Client: How does an antibody grip a surface where greasy helical side chains lie among charged ones, beside a loop with exposed backbone? My target is an Arf-GAP domain-containing protein from rosids, possibly just one domain of it.

Target sequence: MNEKASVTKELNARHRKIIEGLLKLPENRECADCKAKGPRWASVNLGIFICMQCSGIHRSLGVHISKVRSATLDTWLPEQVAFIQCKLFVRS

Starting antibody Fv: VH: QVQLVQSGAEVKKPGASVKVSCKASGYNFTAFVIHWVRQAPGQGLEWMGYIGPGIDYAKYNEKFRGKATMTSDTSASTAYMELSSLRSDDTAVYYCARNRRGMTGFAYWGQGTTVTVSS VL: DIVMTQSPSTLSASVGDRVTITCKASQDISKYLAWYQQKPGKAPKLLISDASKLQSGVPSRFSGSGSGTEFTLTISSLQPDDFATYFCQQGASLPYTFGQGTKLEIK

Structure prediction before any mutation:
């Protein structure tokens, strides 16, 4: 089953509003990897916001290491939103 | 100033349910999860789970799955935890808590809600 | 679940003493350990984040060290305000788990 298909339009709209609020936080105004301004991508399992260039690098690592989503265009699962609200502790 | 203010103490009979509230202020309520932690009398601390405010998702410690139900009301900036089918061993202080982003541990705690289950 | 084991369970000490409390994790948790102080009737107070990061407003006599599976909280010179129960907590893996506590009592 495609889990993204279970996210309603209404829930997705709430998710986008939440993610926009997170992007406004001072700690999220720069790419977590390279400090580029205005990141619009995320690693939803590492709980970080990253720029487009770093998102390409993360995608090359495979989904087992980093699951990349656009902060503005992609549909996020509720657990992915909750995880980034919680803030990741598993970076090594 | 981040504040978490919880509802008052409750005395319940076995088999009843209770809903504890945690009202948040001083920050963007939907930017952080709210964790729930219990402490039985004279005992240590147990993490029960968290709720993602504004979304339909809670993560539970498996020990409390089916016992606890965590929800939120973004219009009231309030998180809730309901405990069902209460037993005497559910007697504890229940805390809501929030972490600082990117740091281990809970920097902000509610004052605690004592739930007493007795015949 | 990651088991957190504190030692000792109870510690008797005098004002001015140097005190060390140990926390062992059942598996590698990197630096993701927090220390709390709790007084009767009060919520826990976060002292140290990420094994060694002292929280704002916490006296500098408190320090933390360690990584992996062994961690310590040190109070360099005990003050009367420091008699309390101390807990460690791992934040590396869900479910988050706490040590059983160390009660620090006046001798």
């Amino acid at each position: 089953m495609n889990e993204k298909a279970s996210v309603t339009k209404e829930l997705n709209a709430r998710h986008r509003k939440i993610i926009e609020g997170l992007l406004k936080l001072p700690e999220n105004r720069e790419c977590a990897d390279c400090k580029a301004k205005g990141p619009r991508w995320a690693s939803v399992n590492l709980g970080i916001f990253i720029c487009m260039q770093c998102s390409g690098i993360h995608r090359s690592l495979g989904v087992h290491i980093s699951k990349v989503r656009s902060a503005t265009l992609d549909t996020w699962l509720p657990e992915q939103v909750a995880f980034i609200q919680c803030k990741l502790f598993v970076r090594s | 100033q981040v504040q978490l203010v919880q509802s008052g103490a409750e005395v319940k009979k076995p088999g009843a349910s209770v809903k504890v509230s945690c009202k948040a202020s001083g920050y963007n309520f939907t930017a952080f999860v709210i964790h729930w932690v219990r402490q039985a009398p004279g005992q240590g601390l147990e993490w029960m789970g968290y709720i993602g405010p504004g979304i339909d998702y809670a993560k539970y410690n498996e020990k409390f799955r089916g016992k606890a139900t965590m929800t939120s009301d973004t219009s009231a900036s309030t998180a809730y935890m309901e405990l069902s089918s209460l037993r005497s061993d559910d007697t504890a202080v229940y805390y809501c808590a929030r972490n600082r982003r990117g740091m281990t541990g809970f920097a902000y705690w509610g004052q605690g809600t004592t739930v007493t289950v007795s015949s | 679940d990651i088991v957190m084991t504190q030692s000792p369970s109870t510690l008797s000490a005098s004002v001015g003493d140097r005190v060390t409390i140990t926390c062992k994790a059942s598996q590698d948790i990197s630096k993701y350990l927090a220390w709390y102080q709790q007084k009767p009737g009060k919520a826990p107070k976060l002292l140290i984040s990420d094994a060694s990061k002292l929280q704002s407003g916490v006296p500098s006599r408190f320090s933390g060290s360690g990584s992996g599976t062994e961690f310590t909280l040190t109070i360099s010179s005990l003050q009367p305000d420091d008699f309390a129960t101390y807990f460690c907590q791992q934040g590396a893996s869900l479910p988050y788990t706490f040590g059983q506590g160390t009660k620090l009592e006046i001798k």

Consultant: It has to cover the nonpolar patches while leaving polar groups a partner or access to water. Every structure and binding outcome here is predicted, not measured. Numbering runs sequentially along each chain, with no antibody scheme. H: and L: mark the binder's heavy and light chains, and target residues have no prefix.

Client: H:V33 rests against Q85 and C86, and H:Y57 against P78, E79 and A82. What affinity change is expected from V to A at position H:33 with Y to V at position H:57?

Consultant: A predicted decrease, so the start remains our working design. The candidate cannot be placed reliably on the target. Both side chains shrink, which may cost contact surface.

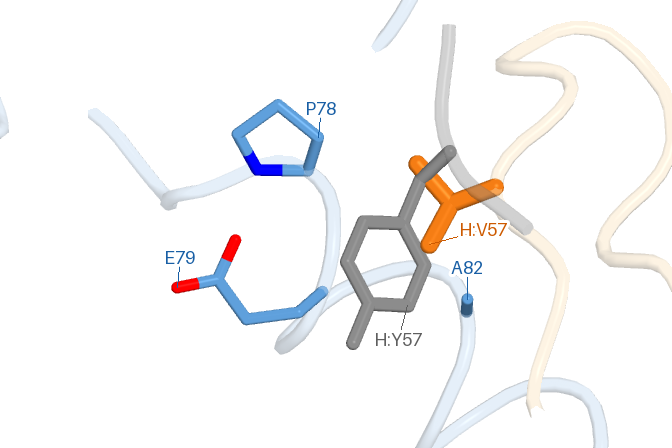
Y to V at position H:57 near P78, E79 and A82, with the old side chain gray, the new one orange and target residues blue. Throughout, dashed lines are the polar contacts of just the one model drawn; the description keeps to bonds found in a majority of the models.

Client: H:A31 grazes L22, L25 and Q85. True or false: A to M at position H:31 would boost affinity.

Consultant: False; predicted affinity stays about level, and the working design stands. Methionine reaches I18, G21 and L22, and H:R101 meets L25, but H:P53 loses its backbone hydrogen bond to Q85. These changes may cancel.

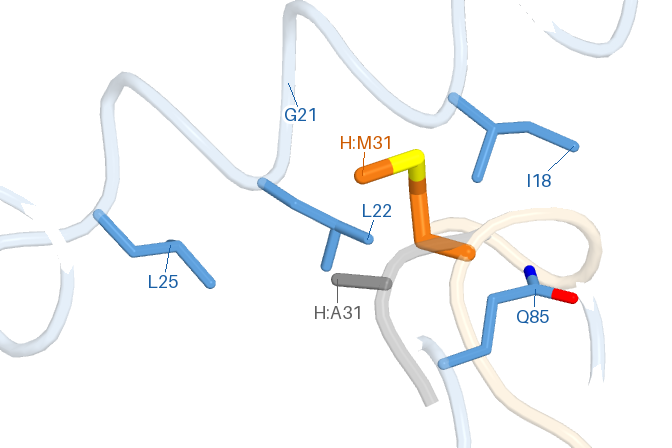
A to M at position H:31, with I18, G21, L22, L25 and Q85.

Client: Take A to L at position H:31, I to L at position H:55 and R to G at position H:101. H:I55 contacts H15, P78, V81 and A82. H:R101 touches K87, forms a salt bridge with E27 and hydrogen-bonds to the backbone of I84 and Q85. Could this weaken the interaction?

Consultant: Unlikely; it is predicted to strengthen it greatly, and this becomes the working design. H:L31 covers I18, G21 and L22, H:L55 trades P78 for I18, and H:V33 gains A82, while H:G101 only brushes E27. Better nonpolar packing may outweigh the lost polar bonds, but no single replacement can take the credit.

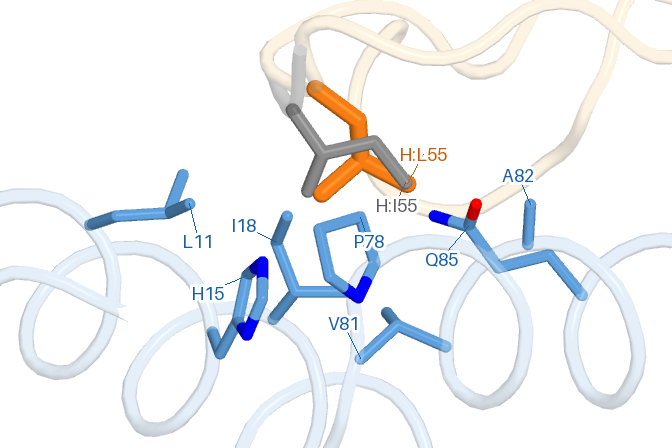
I to L at position H:55, with target residues including H15, I18, V81 and A82.

Client: H:F32 leans on L25, and H:P53 skims I18. Is F to L at position H:32 with P to W at position H:53 expected to keep, gain or lose binding?

Consultant: It is expected to lose binding. H:L32 shifts to Q85 and L88, the tryptophan makes little contact, and H:L31 loses I18. The pair probably loosens the hold on the nonpolar patch.

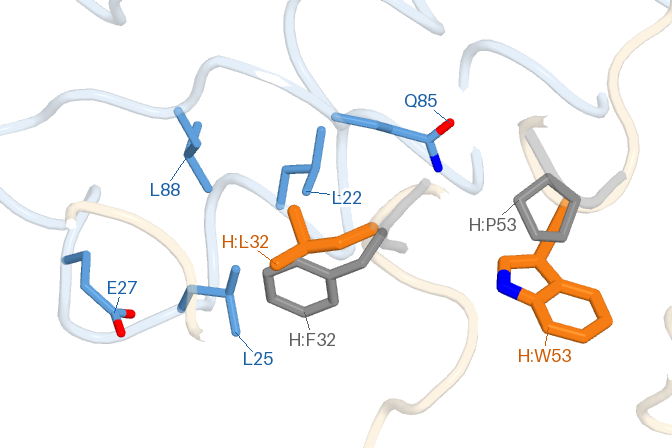
F to L at position H:32 and P to W at position H:53, with L22, L25, E27, Q85 and L88.

Client: H:L31 covers I18, G21 and L22, and the H:G54 backbone hydrogen-bonds to R14. Does L to T at position H:31 with G to W at position H:54 disrupt association?

Consultant: Yes, predicted association is severely disrupted, with no dependable bound arrangement. Threonine offers less nonpolar surface, and tryptophan may not fit a turn that uses glycine.

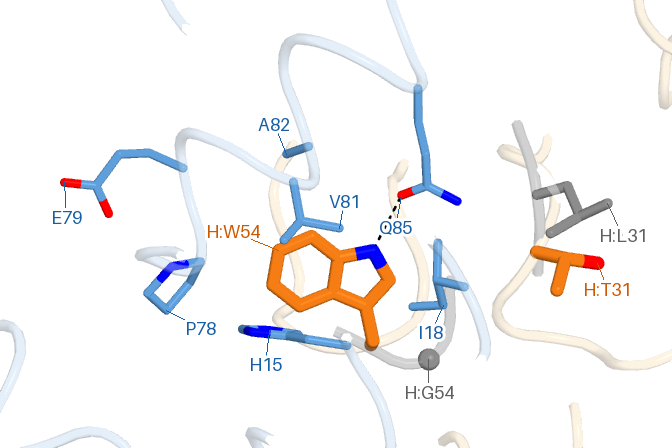
L to T at position H:31 and G to W at position H:54, with target residues including H15, I18 and Q85.

Client: The H:T30 backbone bonds to Q85, H:Y57 lies over P78, E79 and A82, and H:N99 brushes Q85, C86 and K87. Do T to M at position H:30, Y to L at position H:57 and N to V at position H:99 together raise, lower or preserve binding?

Consultant: They lower predicted binding sharply. No trustworthy complex emerges, so blaming the lost tyrosine ring is only a guess.

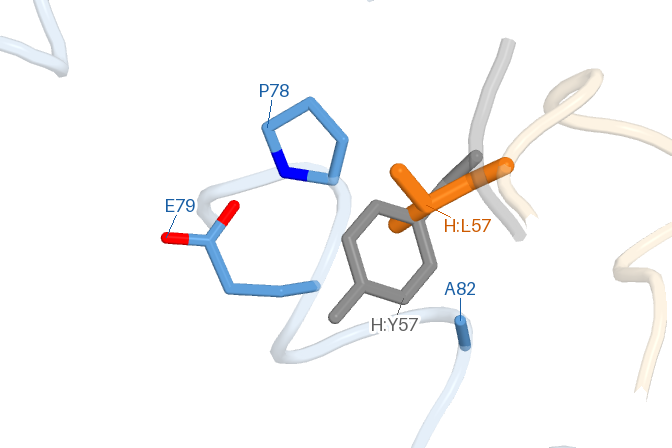
Y to L at position H:57, with P78, E79 and A82.

Client: What affinity change is expected from L to K at position H:31 alone, where leucine meets I18, G21 and L22?

Consultant: A large predicted decrease, with no reliable placement. Lysine would presumably bring a charge onto a nonpolar patch that cannot compensate for the water it sheds.

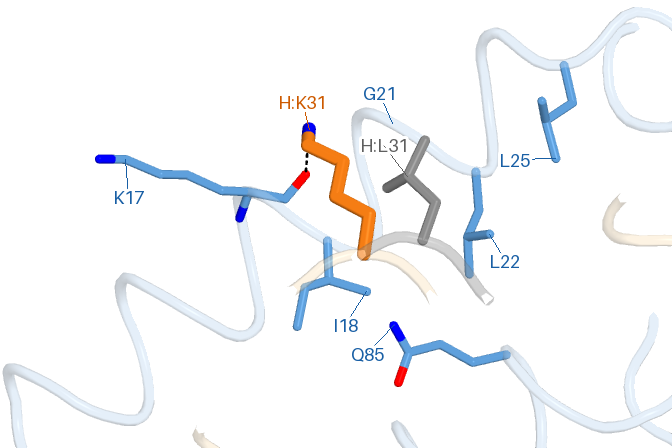
L to K at position H:31, with target residues including K17, I18, G21 and L22.

Client: H:M103 lightly touches L88, while H:Y57 and H:N99 sit as before. True or false: Y to H at position H:57, N to F at position H:99 and M to F at position H:103 would boost affinity.

Consultant: False; computed affinity falls steeply. Histidine keeps E79 but gives up P78 and A82, and both phenylalanines make only glancing contact. The added rings apparently cannot make up for tyrosine's coverage of the helix.

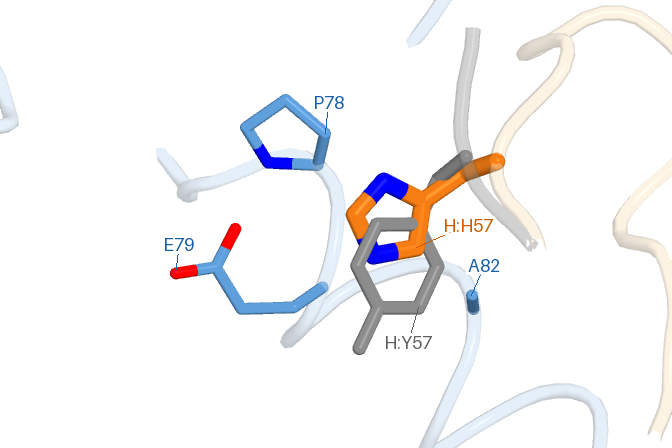
Y to H at position H:57, with P78, E79 and A82.

Client: L:L94 just reaches F83, and H:N99 and H:M103 skim the stretch from Q85 to L88. Could N to I at position H:99, M to I at position H:103 and L to Y at position L:94 weaken the interaction?

Consultant: Yes, it is predicted to weaken. Yet H:I99 nestles against C86, K87 and L88, H:F106 gains L88, and L:Y96 gains F89. The contacts do not explain this loss.

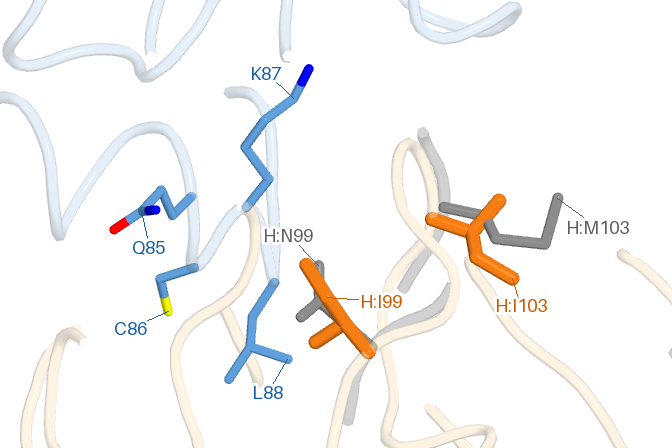
N to I at position H:99 and M to I at position H:103, with Q85, C86, K87 and L88.

Client: L:P95 has no lasting contact with the target. Should P to S at position L:95 keep, gain or lose binding?

Consultant: It is predicted to gain, and joins the working design. Serine makes no consistent contact either, but the L:G91 backbone now hydrogen-bonds to K87 and L:L94 settles against C86. Removing proline's constraint may let this loop adjust.

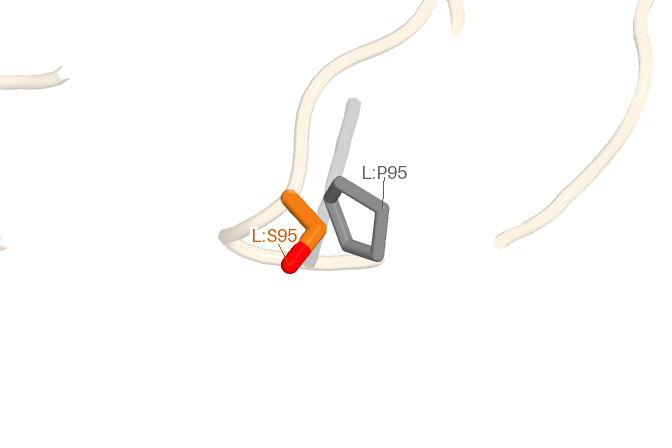
P to S at position L:95, with no target residue close enough to draw.

Client: The H:G54 backbone bonds to R14. Does G to R at position H:54 disrupt association?

Consultant: Yes, modelled association suffers. The new arginine lies against R14, and repulsion between the two positive charges plausibly outweighs the added contact.

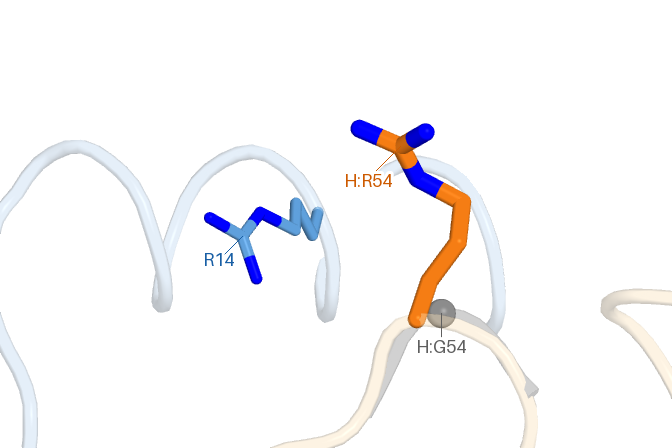
G to R at position H:54, with R14.

Client: H:L31 now adds a backbone bond to Q85 to its nonpolar contacts, and H:H35 grazes C86. Tell me whether L to M at position H:31 with H to F at position H:35 raises, lowers or preserves binding.

Consultant: It lowers predicted binding. Methionine keeps leucine's contacts and phenylalanine presses on C86, but H:Y50 loses A82, H:D56 its salt bridge with R14, and L:G91 its bond to K87. The larger ring may nudge the binder out of register.

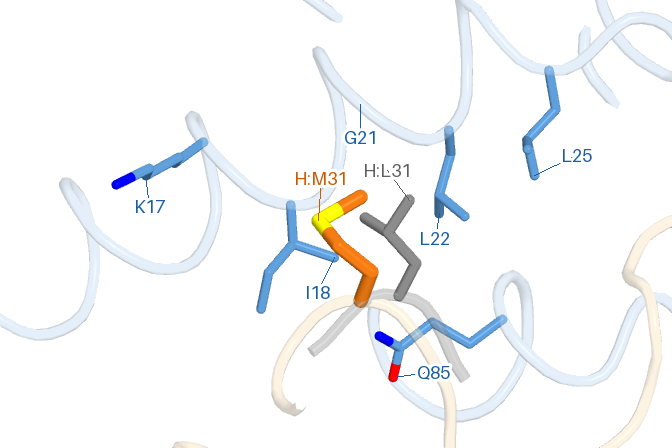
L to M at position H:31, with target residues including I18, G21, L22 and Q85.

Client: H:G102 bonds backbone to backbone with L88, and L:Y32 contacts F89. What is expected from L to M at position H:31 again, with G to F at position H:102 and Y to F at position L:32?

Consultant: A large decrease in predicted affinity. H:M31 and L:F32 retain their partners, but H:F102 touches E27 instead of bonding to L88. The H:D56 salt bridge goes, as do the contacts of H:L55 with I18 and L:L94 with C86. Bulk replacing glycine is a plausible but unisolated cause.

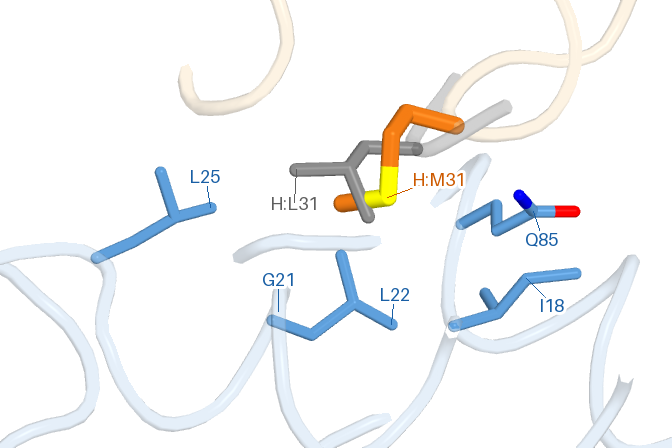
L to M at position H:31, with I18, G21, L22, L25 and Q85.

Client: H:V33 sits against A82, Q85 and C86. True or false: V to A at position H:33 alone would boost affinity.

Consultant: False; predicted affinity goes down. Alanine keeps Q85 and C86 but misses A82. H:N99 and H:T104 gain hydrogen bonds, while H:L31, L:G91 and L:A92 lose theirs. Valine's branches probably help seat the binder on this helix.

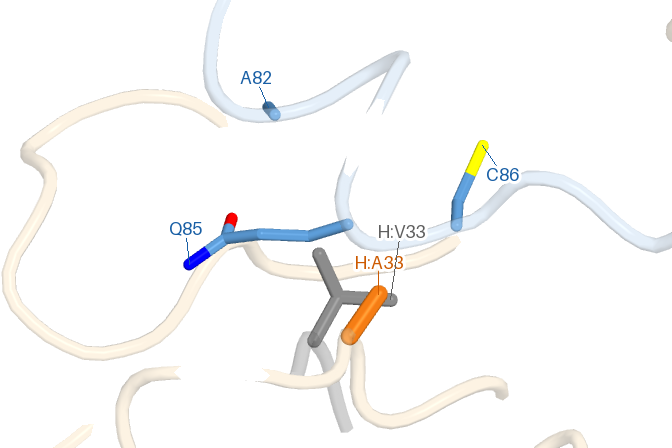
V to A at position H:33, with A82, Q85 and C86.

Client: H:L55 touches H15, I18, V81 and A82, and the L:G91 backbone bonds to K87. Could L to V at position H:55 with G to L at position L:91 weaken the interaction?

Consultant: Unlikely; it is expected to strengthen it, and both replacements enter the working design. Valine keeps only H15 and V81, and L:L91 has no stable partner. However, H:L31 gains L25, the H:P53 backbone bonds to Q85, and H:N99 moves its hydrogen bond from the backbone of Q85 to that of C86. Although some other contacts go, the binder may sit better overall.

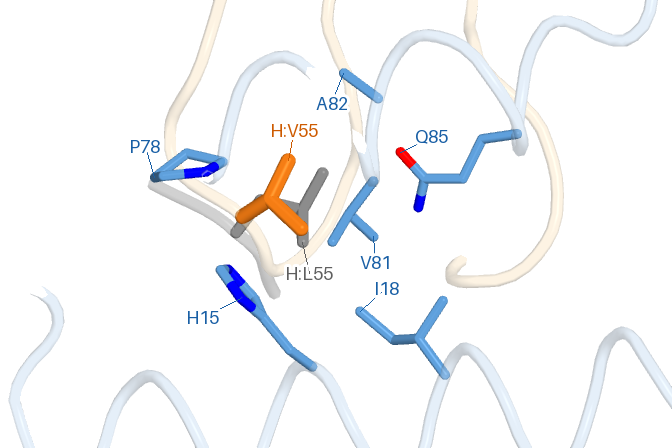
L to V at position H:55, with target residues including H15, I18, V81 and A82.

Client: H:Y50 rests on A82 and C86, while H:T104 has no regular partner. Would Y to L at position H:50 with T to L at position H:104 keep, gain or lose binding?

Consultant: It is predicted to lose a great deal. H:L104 reaches K87, but H:L50 falls out of contact, H:L31 loses L25, and the backbone bonds of H:P53 and H:G54 disappear. Leucine probably lacks the ring's reach.

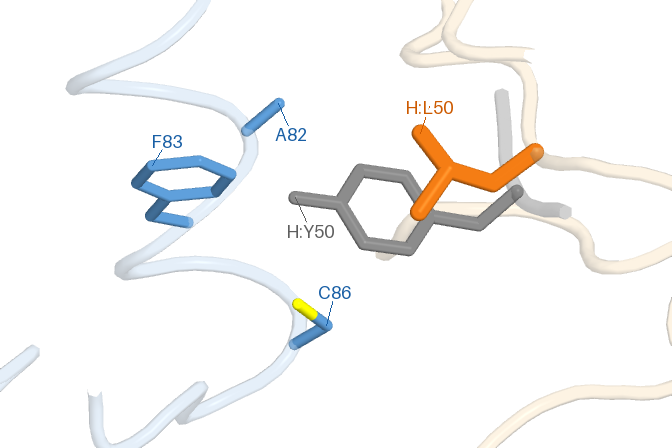
Y to L at position H:50, with A82, F83 and C86.

Client: The H:P53 backbone bonds to Q85. Does P to R at position H:53 disrupt association?

Consultant: Yes, severely, in the prediction. That bond survives, so the contacts offer no explanation. Proline may help hold this loop's shape.

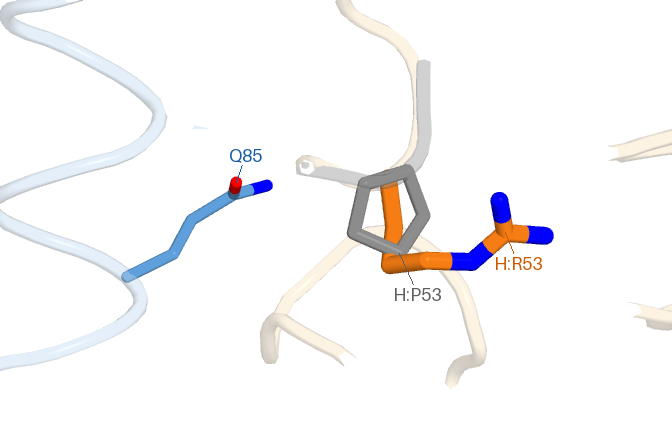
P to R at position H:53, with Q85.

Client: Which candidate comes out best overall?

Consultant: The current working design, which is predicted to bind far better than the start, through a confidently modelled interface. It carries A to L at position H:31, I to V at position H:55, R to G at position H:101, G to L at position L:91 and P to S at position L:95.

Its sequence: VH: QVQLVQSGAEVKKPGASVKVSCKASGYNFTLFVIHWVRQAPGQGLEWMGYIGPGVDYAKYNEKFRGKATMTSDTSASTAYMELSSLRSDDTAVYYCARNRGGMTGFAYWGQGTTVTVSS VL: DIVMTQSPSTLSASVGDRVTITCKASQDISKYLAWYQQKPGKAPKLLISDASKLQSGVPSRFSGSGSGTEFTLTISSLQPDDFATYFCQQLASLSYTFGQGTKLEIK

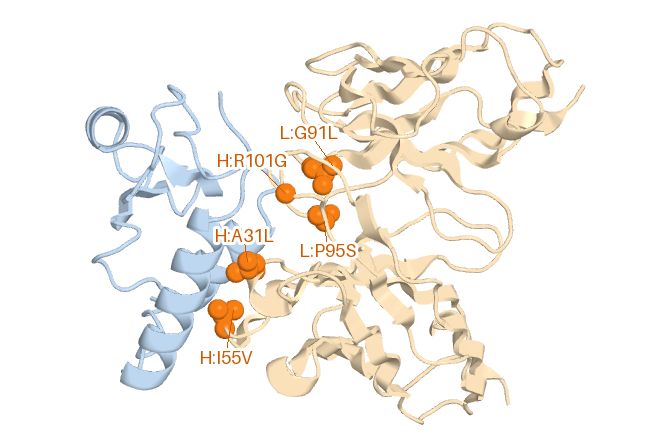
The whole final complex, with the target pale blue, the binder pale orange and side chains that differ from the start as orange spheres.

Client: So what does this target want from a binder?

Consultant: The predictions favor a largely nonpolar grip from the first two heavy-chain loops. Leucine at H:31 covers I18, G21, L22 and L25, helped by H:F32. Valine at H:33 and tyrosines at H:50 and H:57 cover the helix from P78 to C86, and a modest aliphatic side chain at H:55 meets H15 and V81.

Polar links complete the fit. H:D56 and the H:G54 backbone engage R14, the backbones of H:T30, H:V33 and H:P53 hold Q85, and H:N99 bonds to the C86 backbone. Serine at L:95 seems to help indirectly, while glycine at H:101 and leucine at L:91 are supported only in combinations.

The predictions disfavor positive charge at H:31, H:53 or H:54, and a smaller side chain at H:33. With less certainty, because those replacements come in groups, they also argue against removing either of those tyrosine rings, making H:99 nonpolar or adding bulk at H:102.